Designing a minibinder for a MarR family regulator

This site on a MarR family winged helix-turn-helix transcriptional regulator from the Bacillus subtilis group mixes oily side chains with charged ones, many of them arginines. A binder must cover the former without stranding the latter away from water or a partner.

Target: MLKKDDPREEVIINAFRTSTLLERISRNLVSKAGLTSLHQCVILENLLNSGDLSLKDLVGKTSVTKQNMTGMVDRLRQNGFVTTFDSPQDRRITLVRITSKGKQALSDANNLSAQSNKVAFKSFGQEDIIAFNHYLELMISNLIDLK

Starting binder, 94 residues: NNDDLAPDDEIEEAIGDVKNLIDEIEDALEKDPLSDKTIKVYNKILKGLNAQLKILEAAINDGIGVPEDEMEEIVFYMKLYAFYFQVRLHAARQ

Computed backbone of the complex, before any changes:
Amino acid sequence: MLKKDDPREEVIINAFRTSTLLERISRNLVSKAGLTSLHQCVILENLLNSGDLSLKDLVGKTSVTKQNMTGMVDRLRQNGFVTTFDSPQDRRITLVRITSKGKQALSDANNLSAQSNKVAFKSFGQEDIIAFNHYLELMISNLIDLK
Amino acid sequence: NNDDLAPDDEIEEAIGDVKNLIDEIEDALEKDPLSDKTIKVYNKILKGLNAQLKILEAAINDGIGVPEDEMEEIVFYMKLYAFYFQVRLHAARQ
Repeated sequence: MLKKDDPREEVIINAFRTSTLLERISRNLVSKAGLTSLHQCVILENLLNSGDLSLKDLVGKTSVTKQNMTGMVDRLRQNGFVTTFDSPQDRRITLVRITSKGKQALSDANNLSAQSNKVAFKSFGQEDIIAFNHYLELMISNLIDLK
Repeated sequence: NNDDLAPDDEIEEAIGDVKNLIDEIEDALEKDPLSDKTIKVYNKILKGLNAQLKILEAAINDGIGVPEDEMEEIVFYMKLYAFYFQVRLHAARQ
């Protein structure tokens, strides 16, 4: 299916491979922090930065579907990373709050992720990293036009 | 030895993503002015996506799980399929 003799095709394939490797490596790192998915980290980050959020707010702030969000929040609650409660302003709305355990798990995951970033770029000089990021920004700008 | 199985919420997320992509491709096959070559590509992608969906649904329904390495390949190909679907759809809509 894929043609590997075109340098542009090779870059696209390698971009998807790199993305998938980063996601797997990140999941292994967050597992050491007691989390079971990268989306749990994203949910906890939003709660830390924005305070208490409804499920609707979390769906709007993440790429997680409404169906998947309920299950993810339930797992976070069962593991003690969040609590849920009825909004004082509207009891039909469930709010989600990060706990101290959730904040610690997120901090541990972030510390482990920083070490992974050092490994990912160990063969790069600083000017190479800056240039690589610039080329990625150009590619992202071009790809946005296809949406 | 299955000590490195993908978490269930990752599998459930992937099921949702694969189903959504299948629905989008089937909608395009019905509604968009696709070339014969593009129709052939989309049907090939659908075959791959449906095979992935069977693996993922069996993993949850039968409790057998998915090894992390196999899950990584599923996610890689799903992303690649979504990209090639969108590129050809964009061209067809020009």

All structures and outcomes here are a model's predictions, not laboratory measurements. Each variant makes swaps in the baseline, the best binder so far, and is compared with it.

Problem: Binder H90, on helix 3, rests against target L146. What does H90Y do?

Solution: It is predicted to be neutral, so the baseline stands. Tyrosine meets the same leucine, suggesting either ring serves.

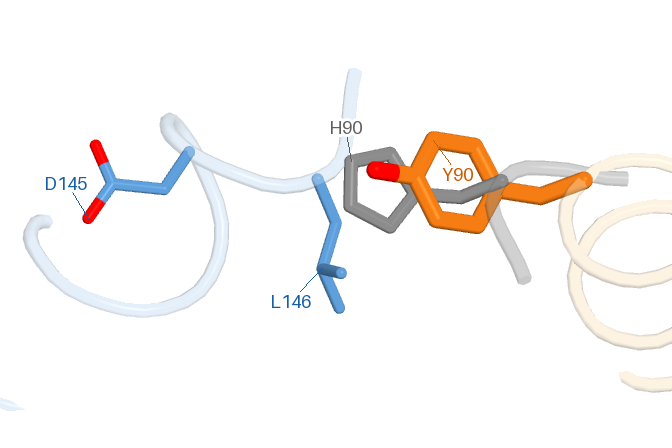
H90Y near target D145 and L146, with the old side chain gray, the new one orange and target residues blue. In every panel, a dashed line is a polar contact in that particular model; the description keeps to bonds found in a majority of the models.

Problem: On helix 3, binder Y81 has no lasting target contact, while F83 nestles against target I12, F16 and L143. How does Y81D with F83M fare?

Solution: It ranks worse, and the model cannot place it reliably. Methionine may fill the hydrophobic patch less well than a ring, or aspartate may unsettle the helix.

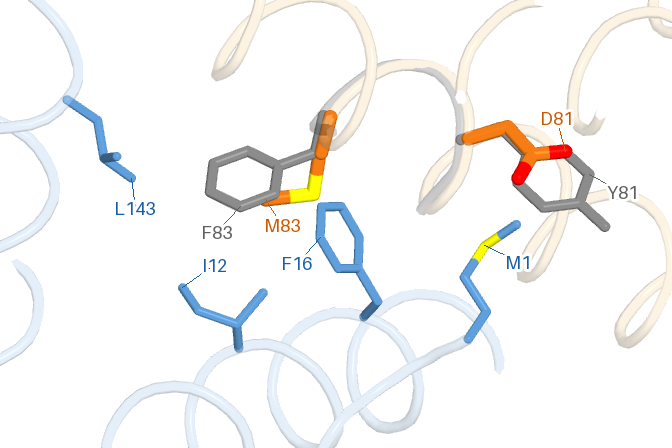
F83M and Y81D overlaid on the baseline pose, with target M1, I12, F16 and L143.

Problem: Binder loop residue P7 grazes target T36. E10, on helix 1, forms a salt bridge with target R27, and E72, on helix 3, bridges to target R24 and touches T20. What follows from P7F, E10R and E72K?

Solution: Predicted affinity falls, and the pose becomes uncertain. Positive side chains facing arginines probably repel, though no swap is isolated.

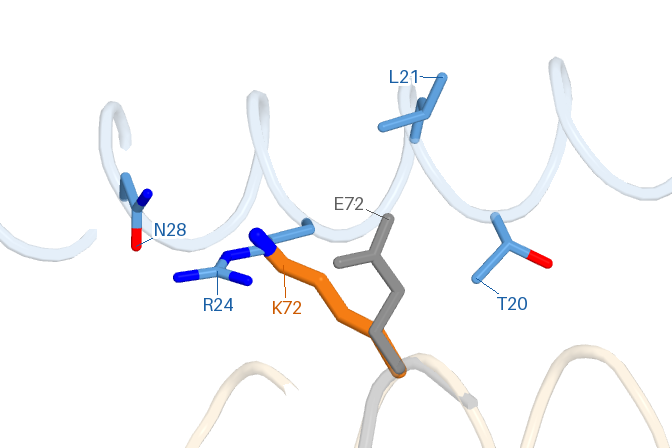
E72K overlaid on the baseline pose, with target T20, L21, R24 and N28.

Problem: Binder E13, on helix 1, only brushes target H39. Does E13A matter?

Solution: It is predicted to be deleterious, leaving no dependable pose. That faint contact does not explain the result; the acid may help attract this arginine-rich surface.

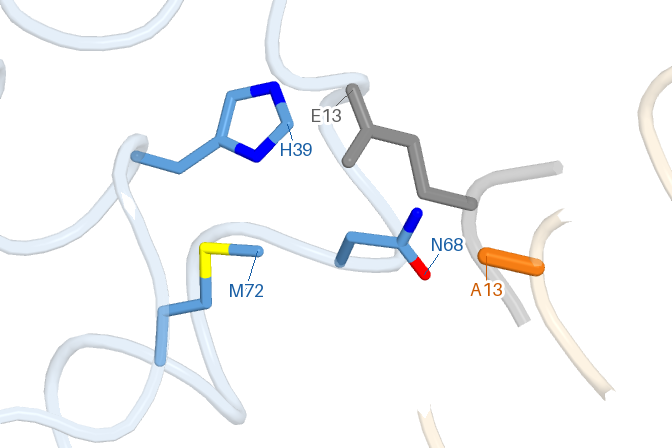
E13A with target H39, N68 and M72.

Problem: Binder E10 pairs with target R27. On helix 3, F76 lies against target F16, R17 and T20, and L80 against target L2 and F16. What about E10T, F76Y and L80N?

Solution: A weaker binder is expected, and its placement is unclear. Losing a salt bridge or bringing polar groups onto target F16 could each be responsible.

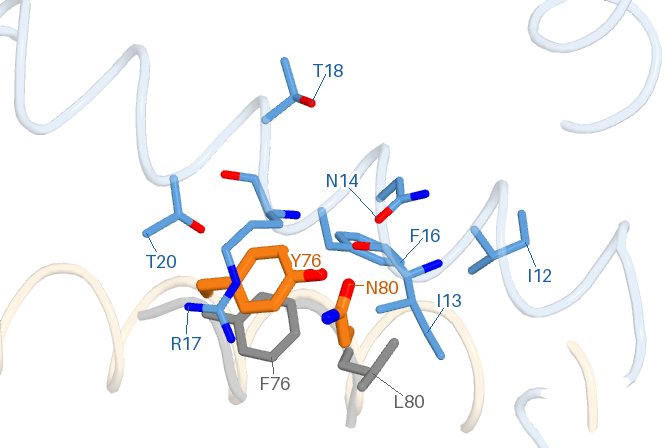
F76Y and L80N overlaid on the baseline pose, with target I13, F16, R17 and T20.

Problem: On helix 3, binder E68 bridges to target R24, while F76 and F83 flank target F16. How do E68H, F76W and F83R perform?

Solution: The modelled interface deteriorates, with no trustworthy pose. Arginine in a hydrophobic patch is a plausible cause, but the bulkier tryptophan and lost acid may contribute.

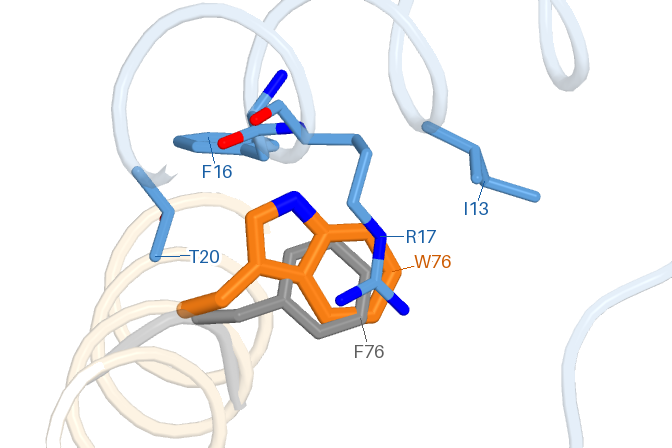
F76W overlaid on the baseline pose, with target I13, F16, R17 and T20.

Problem: Binder E72 touches target T20 and pairs with R24. What happens when E72D shortens it by one carbon?

Solution: Predicted affinity rises, and this becomes the baseline. D72 keeps both partners, binder E10 gains a salt bridge to target R24, and binder F76 leaves target T20. The shorter acid may position the arginine where several acids can share it.

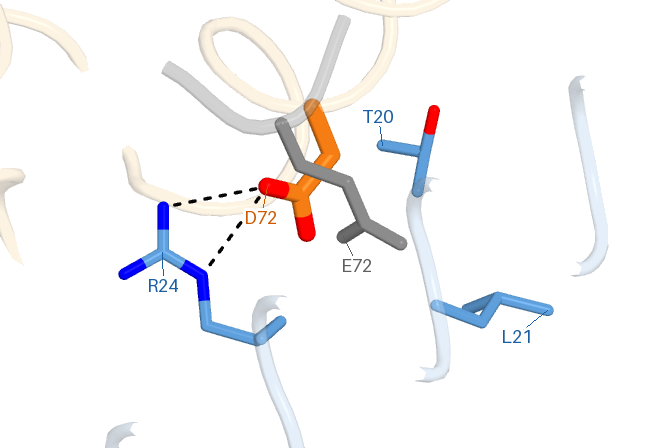
E72D with target T20, L21 and R24.

Problem: Binder E68 lies against target R24 and pairs with its charge. What does the similarly shaped amide of E68Q do?

Solution: The variant ranks worse and cannot be docked with confidence. Glutamine may be a poor compromise here, giving up the salt bridge while remaining polar.

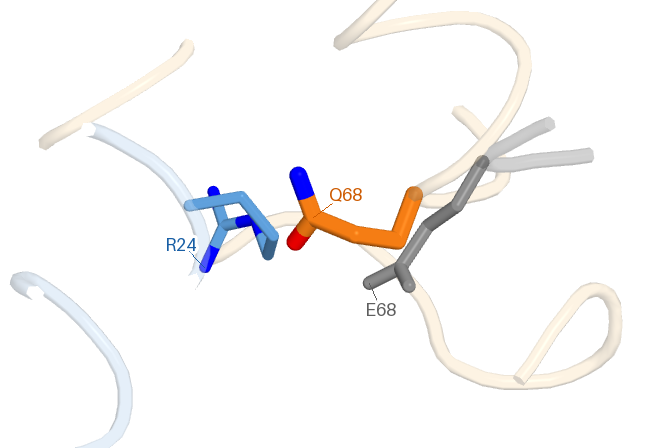
E68Q with target R24.

Problem: Binder V18, on helix 1, makes no consistent target contact. What is the effect of V18I?

Solution: The ranking is about the same, and the baseline stays. Isoleucine also misses the target, which probably explains the indifference.

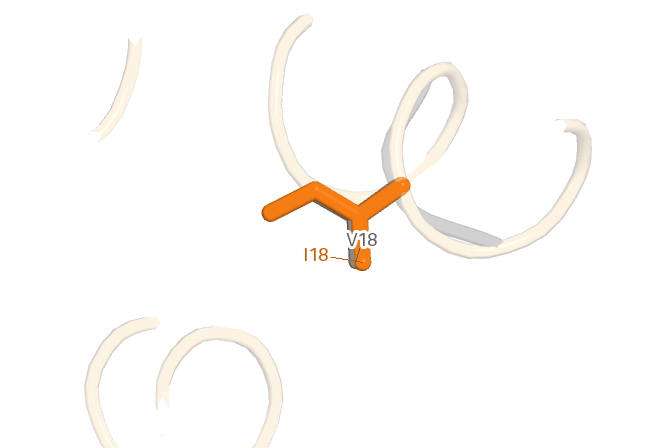
V18I, with the old binder overlaid on the new pose and no target residue close enough to draw.

Problem: Binder E10 now bridges to target R24 and R27, and V75, on helix 3, skims target T20 and E23. How does E10S with V75L rank?

Solution: It ranks worse. L75 settles against target T20, but S10 hardly reaches target R27. Binder E68 also loses its bridge to target R24, and binder K79 its hydrogen bond to target S19. The lost charge pairs probably outweigh the added packing.

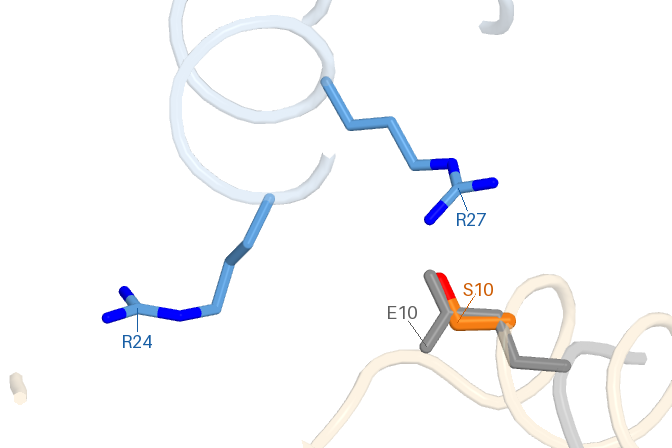
E10S with target R24 and R27.

Problem: Binder D9, on helix 1, began beside target S37 and R75 but has no lasting contact in this baseline. Binder V75 skims target T20 and E23. What do D9Y and V75S do?

Solution: Together they are predicted to be beneficial, and both carry forward. Y9 finds no steady partner, S75 skims the same residues, and binder K79 loses its hydrogen bond to target S19. These contacts do not explain the gain.

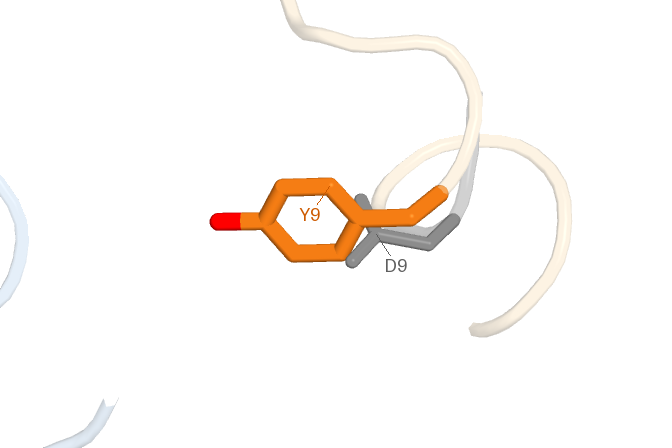
D9Y, with no target residue close enough to draw.

Problem: On helix 3, binder E73 pairs with target R17, F76 covers target I13, F16 and R17, and K79 lies along target F16 and S19 while bridging to E23. What comes of E73Y, F76Y and K79Y?

Solution: Predicted affinity falls sharply, and no reliable pose emerges. The tyrosines remove complementary charges and may crowd the interface, though their individual effects are unknown.

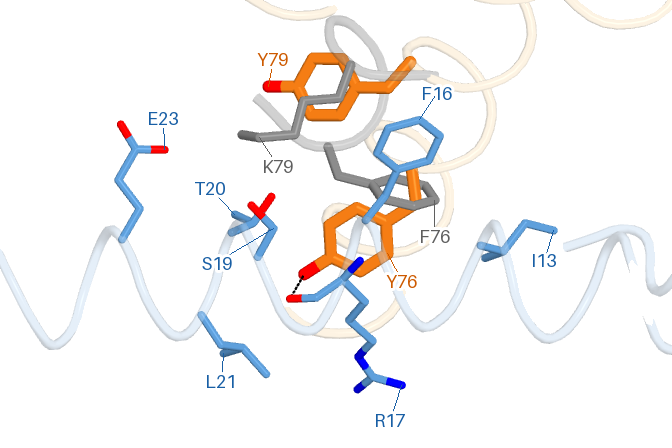
F76Y and K79Y with target F16, R17, S19, T20 and E23.

Problem: Binder D72 touches target T20 and bridges to R24. In the present baseline, what does D72E do?

Solution: It is expected to give a weaker binder. E72 keeps those contacts and binder D17 gains a hydrogen bond to target T65, but binder E68 loses its bridge to target R24. Again, length seems to affect how neighbouring acids share this arginine.

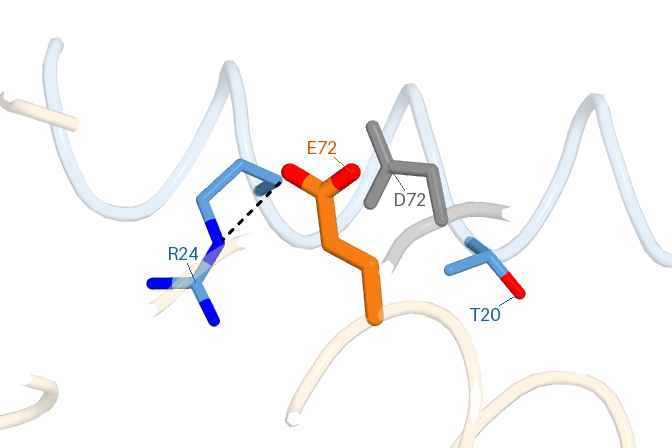
D72E with target T20 and R24.

Problem: Binder D8, at the start of helix 1, has no stable target contact. How does D8I fare?

Solution: The modelled interface improves, giving a new baseline. I8 has no steady contact either, but binder S75 gains a hydrogen bond to target E23, while binder E73 loses its bridge to target R17. The benefit is presumably indirect, perhaps from fewer crowded negative charges on helix 1.

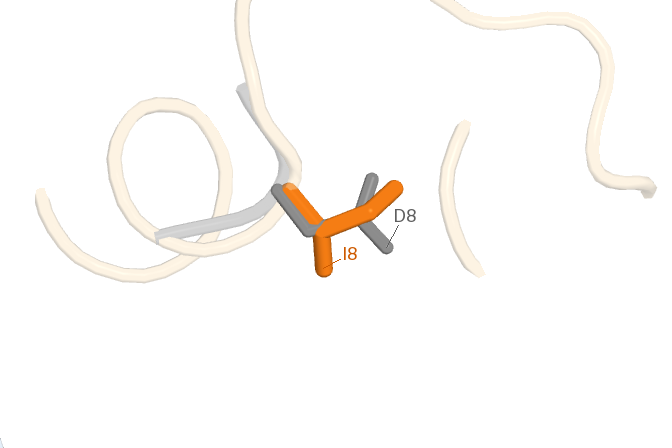
D8I, with the old binder overlaid on the new pose and no target residue close enough to draw.

Problem: Binder D23, on helix 1, grazes target Q67; I55, on helix 2, has no regular target contact; and E68 bridges to target R24. What results from D23E, I55T and E68V?

Solution: The variant ranks better, and all these swaps are kept. Binder E23 and T55 have no steady target partners, and binder S75 loses its hydrogen bond to target E23. V68 rests against target R24 without a salt bridge. Valine may offer nonpolar contact that glutamine could not, but the credit cannot be assigned to one swap.

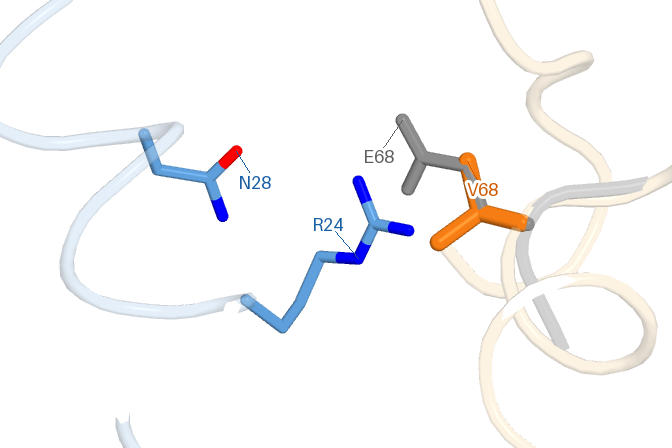
E68V with target R24 and N28.

That variant is the best overall. It carries D8I, D9Y, D23E, I55T, E68V, E72D and V75S, ranks far better than the start, and has a confidently predicted interface.

Final binder: NNDDLAPIYEIEEAIGDVKNLIEEIEDALEKDPLSDKTIKVYNKILKGLNAQLKTLEAAINDGIGVPVDEMDEISFYMKLYAFYFQVRLHAARQ

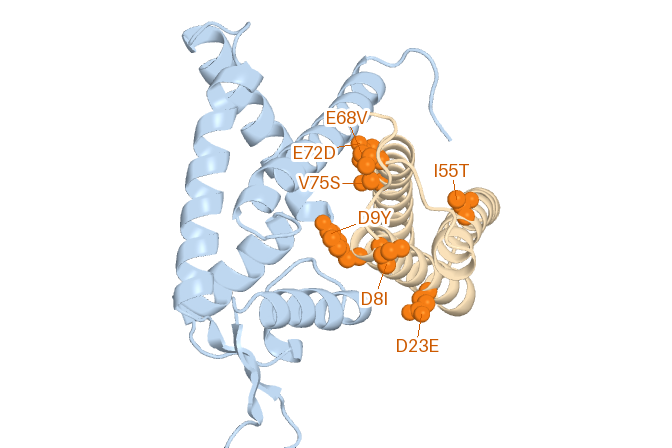
The final complex, with the target pale blue, the binder pale orange and side chains that differ from the start as orange spheres.

The predictions favor a hydrophobic core on binder helix 3, with F76, L80 and F83 surrounding target F16 and reaching target I13, L2 and I12. Every variant altering these residues ranks worse, although each also carries other swaps.

Around that core, they favor complementary charges. Binder D72 and E10 pair with target R24, binder E73 with target R17, and binder K79 with target E23. The short acid at 72 is the best-supported choice, having been compared with glutamate in both directions. In the final model, helix 1 also engages target R75 through binder Y9, E12 and E13, and E13 bridges to target R27 as well, consistent with the predicted cost of E13A.

There is latitude elsewhere: binder position 90 accepts histidine or tyrosine, position 8 prefers isoleucine to aspartate, and position 68 can do without its acid, at least as valine with its accompanying swaps. The predictions argue against glutamine at 68 and alanine at 13 and, less directly, against removing the acid at 10, facing target arginines with positive charges, or making the core more polar.